The target is an antibiotic biosynthesis monooxygenase from Neisseriales.

Target sequence: MQENSLIGKVLEVATLNIISGKTAEFEAAFKLASPLVTSISGYIKHDLVAGIEKPDQYILLIWWESLDAHMIGFRESQEYQQWKELLHKFFAPDTTVLHYTKKF

Starting nanobody, numbered sequentially rather than by an antibody scheme: QVQLVESGGGLVQAGGSLRLSCAASGIDVRLDNMAWYRQDPGKQRALVARISITGRIKYDDSVKGRFTISRDNAKNTVHLQMNSLKPEDTAVYYCNAIAFSPYDDYWGQGTQVTVSS

All structures and binding changes described here are computed predictions, not laboratory observations.

## Mutant 1: S52K/D105M

Does S52K/D105M outperform the starting nanobody at binding?

Prediction: No, it underperforms. The replacements put a long cation in the binder's CDR2 loop and remove an acid from its CDR3. Neither design has a reliable modelled position on the target, so contacts cannot explain the difference. The start remains the baseline, the best design so far.

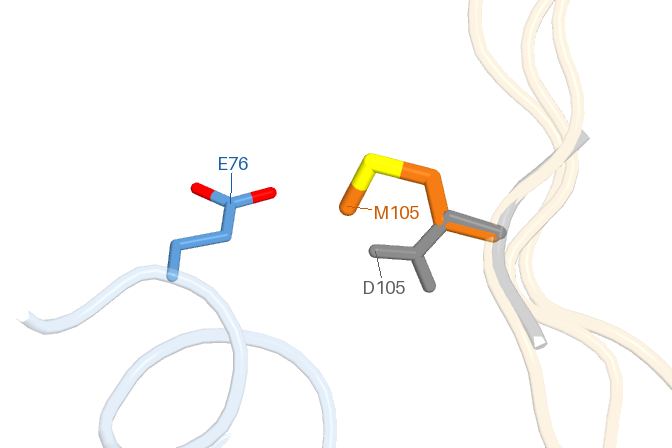
D105M near target E76, with the old side chain gray, the new one orange and the target's residues blue. Only one of the repeated predictions is pictured each time, with dashes for its possible hydrogen bonds; a bond that most other predictions lack is treated as absent in the text.

## Mutant 2: I53V/Y103D

Would I53V/Y103D be a step backward?

Prediction: Yes, binding worsens. Valine trims a CDR2 side chain, while aspartate exchanges a CDR3 aromatic ring for a negative charge. The docking is still uncertain, and neither replacement can be singled out. Both are dropped.

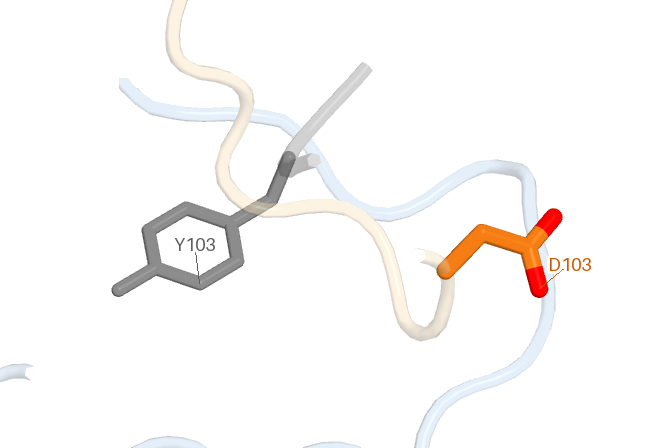
Y103D, with no target residue close enough to be drawn.

## Mutant 3: S52N/D104Q

If S52N/D104Q were made, would binding suffer?

Prediction: Yes, it would. Asparagine enlarges position 52 in CDR2, and glutamine removes a charge from CDR3. With no dependable pose to inspect, the cause stays open and the baseline stands.

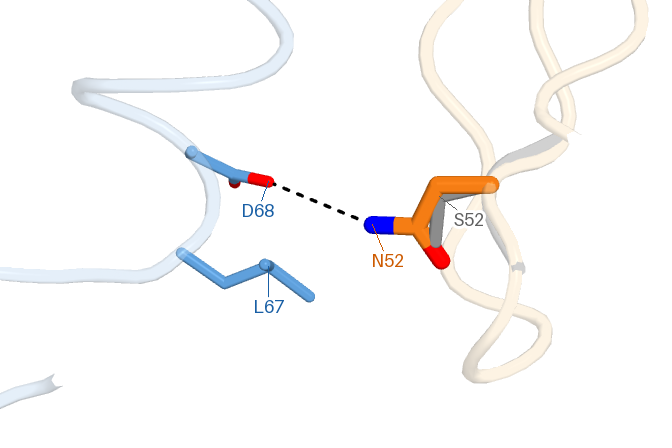
S52N near target L67 and D68.

## Mutant 4: I53D/D104F

Does I53D/D104F make the binder stick better?

Prediction: No, it makes binding worse. CDR2 trades a hydrophobic residue for an acid, and CDR3 does the reverse. This mutant also fails to settle on the target, leaving no contacts to interpret, and is set aside.

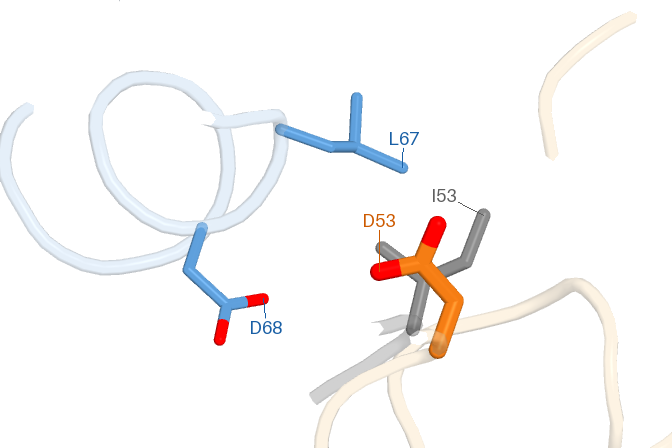
I53D near target L67 and D68.

## Mutant 5: P102K

Does P102K outperform the baseline?

Prediction: Yes, it does. The binder now takes a well-defined pose, in which the backbone of K102 hydrogen-bonds to target R75. Proline's ring restricts backbone shape, so removing it may let CDR3 fit the target, perhaps mattering more than the added charge. P102K enters the baseline.

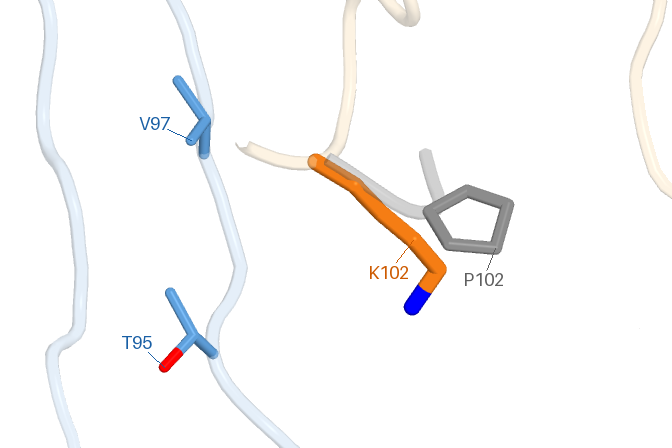
P102K near target T95 and V97.

## Mutant 6: N33D

Would N33D be a step backward?

Prediction: Yes, a large one. In CDR1, N33 rests against target M71 and hydrogen-bonds to both its backbone and target E76. With aspartate, the pose becomes uncertain. Although similar in shape, aspartate lacks the amide's hydrogen-bond donor and would probably repel E76. N33 stays.

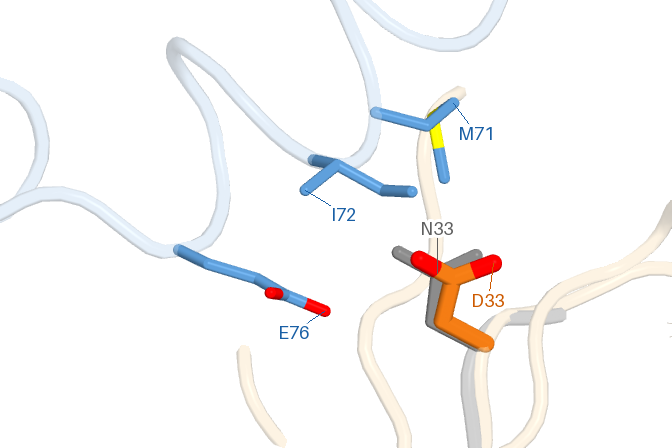
N33D near target M71, I72 and E76.

## Mutant 7: R50L/S52R

If R50L/S52R were made, would binding suffer?

Prediction: Yes, severely. In CDR2, R50 forms a salt bridge with target E76, and both R50 and S52 lie against target I72. The mutant has no reliable pose. Leucine cannot keep the salt bridge, and arginine at 52 may crowd I72; either could be responsible. Neither is kept.

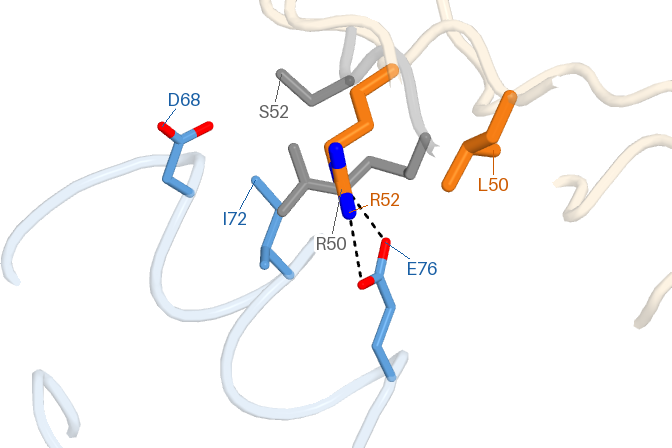
R50L/S52R near target D68, I72 and E76.

## Mutant 8: N33V

Does N33V help the binder hold the target?

Prediction: No, binding gets much worse, and the docking again loses definition. Valine's side chain might touch target M71, but it cannot hydrogen-bond to that residue's backbone or to target E76. Together with N33D, this suggests that the site needs a donor. The baseline is unchanged.

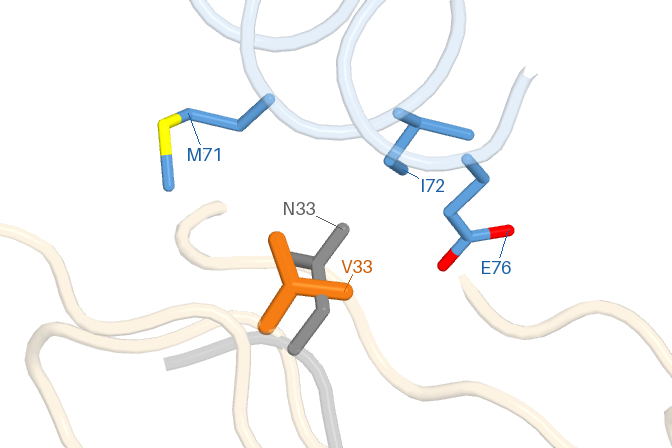
N33V near target M71, I72 and E76.

## Mutant 9: R56T

Does R56T bind better than the baseline?

Prediction: Yes, it outperforms. R56 in CDR2 forms a salt bridge with target D68, whereas threonine hydrogen-bonds to D68 and also packs against target I72. A short side chain with a hydroxyl and a methyl seems to suit these acidic and hydrophobic neighbours. R56T is carried forward, even though binder N33 loses its bond to target E76 and binder I53 its packing against target M71.

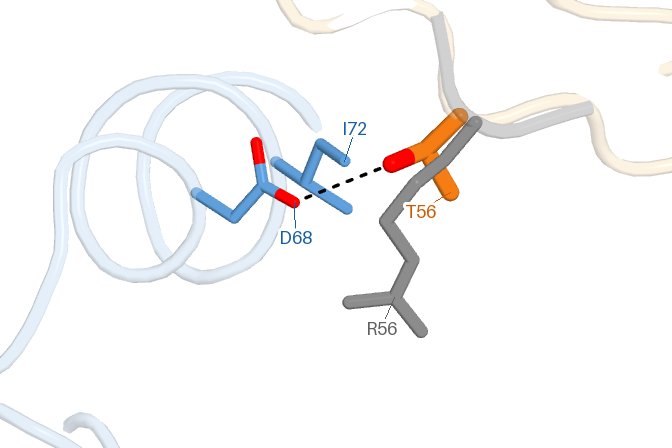
R56T near target D68 and I72.

## Mutant 10: F100L/S101L

Would F100L/S101L set the binder back?

Prediction: No, it is a step forward. In CDR3, L100 covers target L67, M71 and H99 as phenylalanine did, and L101 keeps serine's backbone-to-backbone hydrogen bond with target V97. Elsewhere, binder N33 stops packing against M71. These contacts do not explain the gain, though leucine may fit more comfortably at either position. Both join the baseline.

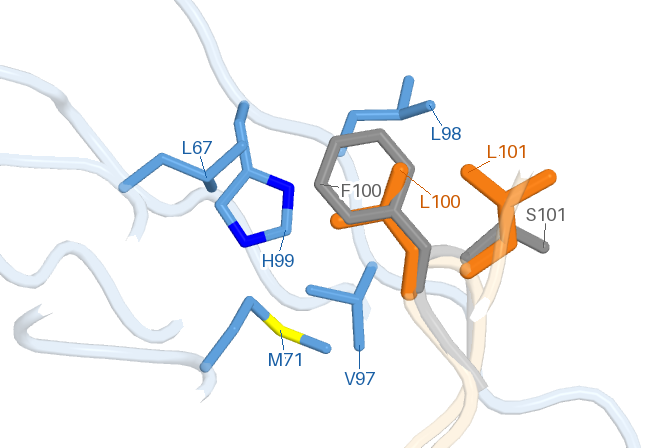
F100L/S101L near target L67, M71, V97, L98 and H99.

## Mutant 11: A99S

If A99S were made, would binding suffer?

Prediction: Yes, greatly. Yet this CDR3 position keeps its backbone hydrogen bond to target R75. Binder N33 regains its bond to target E76, and the packing of binder Y103 shifts from target E12 to F91. None of this clearly accounts for so large a loss; perhaps the added hydroxyl is poorly accommodated. Alanine stays.

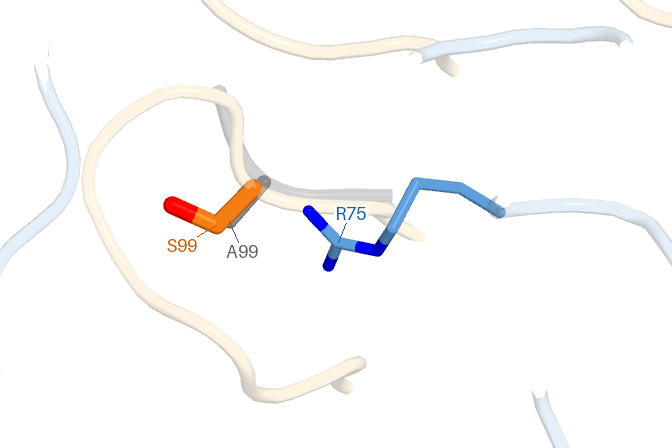
A99S near target R75.

## Mutant 12: D32N/D104E

Does D32N/D104E make the binder stick better?

Prediction: Yes, it improves binding. Position 32 in CDR1 has no lasting target contact before or after, and E104 in CDR3 keeps aspartate's backbone hydrogen bond to target R75. Binder Y103 loses a backbone bond to target Y80. The contacts offer no clear reason for the gain, and the pair is adopted together.

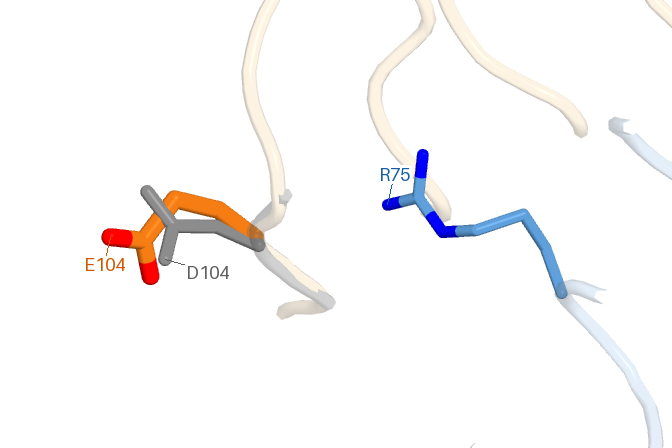
D104E near target R75.

## Mutant 13: T54L/K102R

Does T54L/K102R outperform the baseline?

Prediction: No, they perform about alike. In CDR2, leucine gives up T54's hydrogen bond to target D68 and lies against target L67. Binder T56 also loses its bond to D68, and binder S52 its packing on target I72. In CDR3, R102 retains the backbone bond to target R75 and adds a hydrogen bond to the backbone of target P93. Gains and losses may cancel, and the baseline stands.

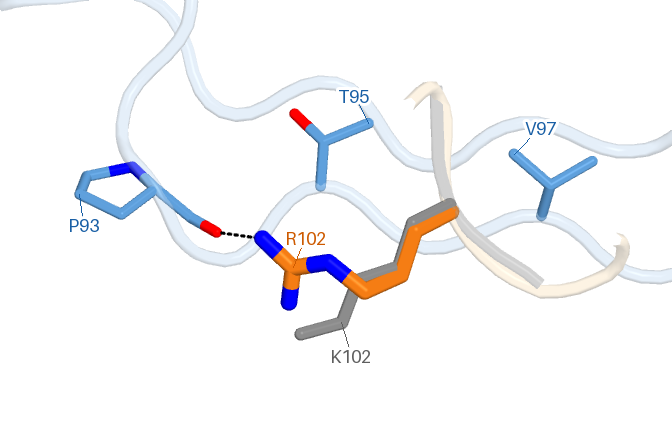
K102R near target P93, T95 and V97.

## Mutant 14: R50A/Y103R

Would R50A/Y103R be a step backward?

Prediction: Yes, binding worsens sharply, and no trustworthy pose remains. Alanine removes R50's salt bridge to target E76. In CDR3, Y103 hydrogen-bonds to target E12 and packs against it and target A14, L16, H88 and V97, a largely hydrophobic patch that arginine probably suits poorly. Either loss could matter, and both replacements are discarded.

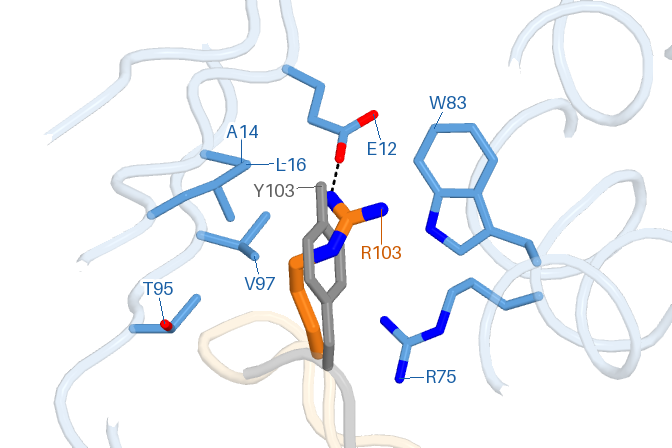
Y103R near target E12, A14, L16, R75 and V97.

## Mutant 15: S52A/I53V

If S52A/I53V were made, would binding suffer?

Prediction: No, it would improve. A52 sits against target I72 as serine did, while position 53 goes from grazing target M71 to grazing target L67. Binder N33 packs against M71 again. Smaller side chains may let CDR2 settle closer, and alanine plausibly suits the nonpolar I72, but their shares cannot be separated. Both enter the baseline.

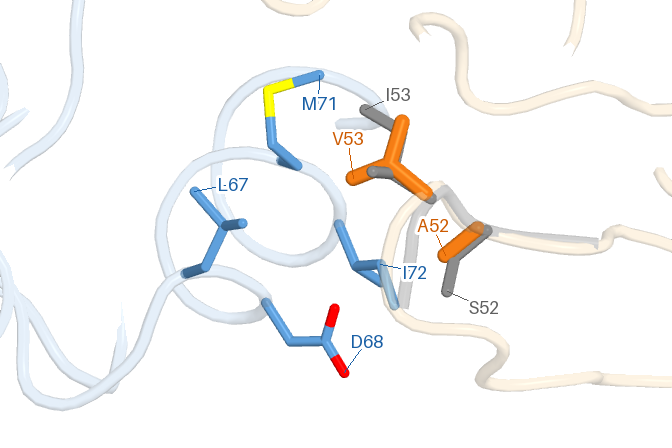
S52A/I53V near target L67, D68, M71 and I72.

## Mutant 16: N33R/I98A

Does N33R/I98A give a better grip on the target?

Prediction: No, a much weaker one. R33 forms a salt bridge with target E76 but loses asparagine's packing and backbone bond at target M71. In CDR3, I98 packs against target R75 and E76, whereas alanine only brushes M71 and R75. Binder K102 and Y103 gain contacts, but binder T54 and T56 lose some, hinting that CDR2 is displaced. Arginine may be too long, or alanine too small, and neither is kept.

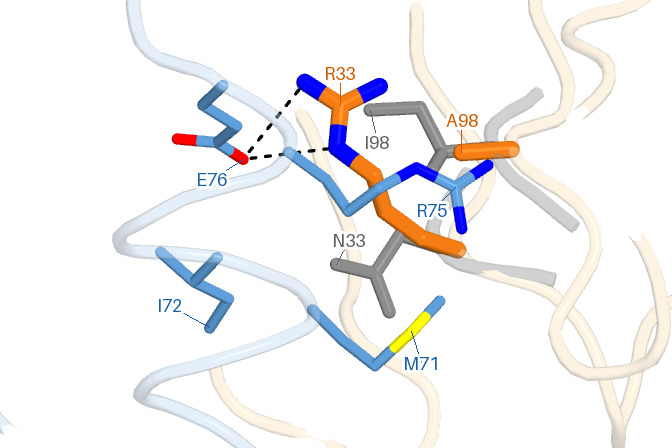
N33R/I98A near target M71, I72, R75 and E76.

## The resulting design

The best design is mutant 15, which carries D32N/S52A/I53V/R56T/F100L/S101L/P102K/D104E. It has a confidently modelled interface and is predicted to bind far better than the start.

Final sequence: QVQLVESGGGLVQAGGSLRLSCAASGIDVRLNNMAWYRQDPGKQRALVARIAVTGTIKYDDSVKGRFTISRDNAKNTVHLQMNSLKPEDTAVYYCNAIALLKYEDYWGQGTQVTVSS

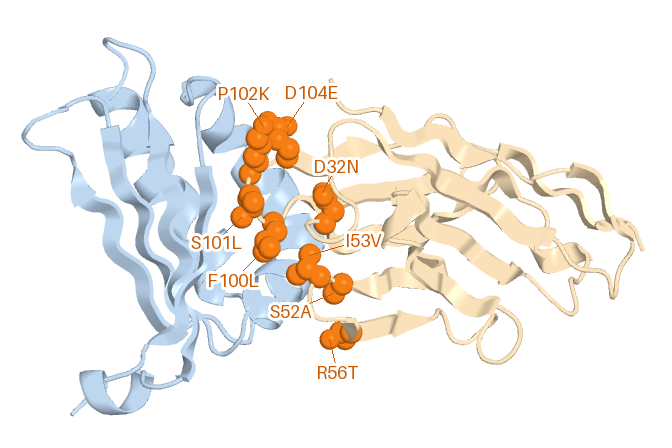
The final complex, with the target pale blue, the binder pale orange and side chains that differ from the start as orange spheres.

## What this target wants

Along the target's helical stretch from L67 to E76, the predictions favor compact side chains and well-placed hydrogen-bond donors. Binder N33 bonds to target M71's backbone and to E76, which also forms a salt bridge with binder R50. Binder T54 and T56 hydrogen-bond to target D68, while A52 and T56 pack against target I72.

In the binder's CDR3, they favor hydrophobic bulk at I98 and L100, alanine at 99, and a flexible residue such as lysine at 102. The backbones of binder A99, K102 and E104 hold target R75, and that of L101 pairs with target V97. Binder Y103 covers the patch around target A14 and L16 while bonding to E12, and binder D105 forms a salt bridge with target K84.

The clearest things to avoid, by prediction, are aspartate or valine at binder position 33, serine at 99 and proline at 102. Replacing R50, I98 or Y103, or enlarging position 52, also looks unfavorable, though those changes were only tried in pairs.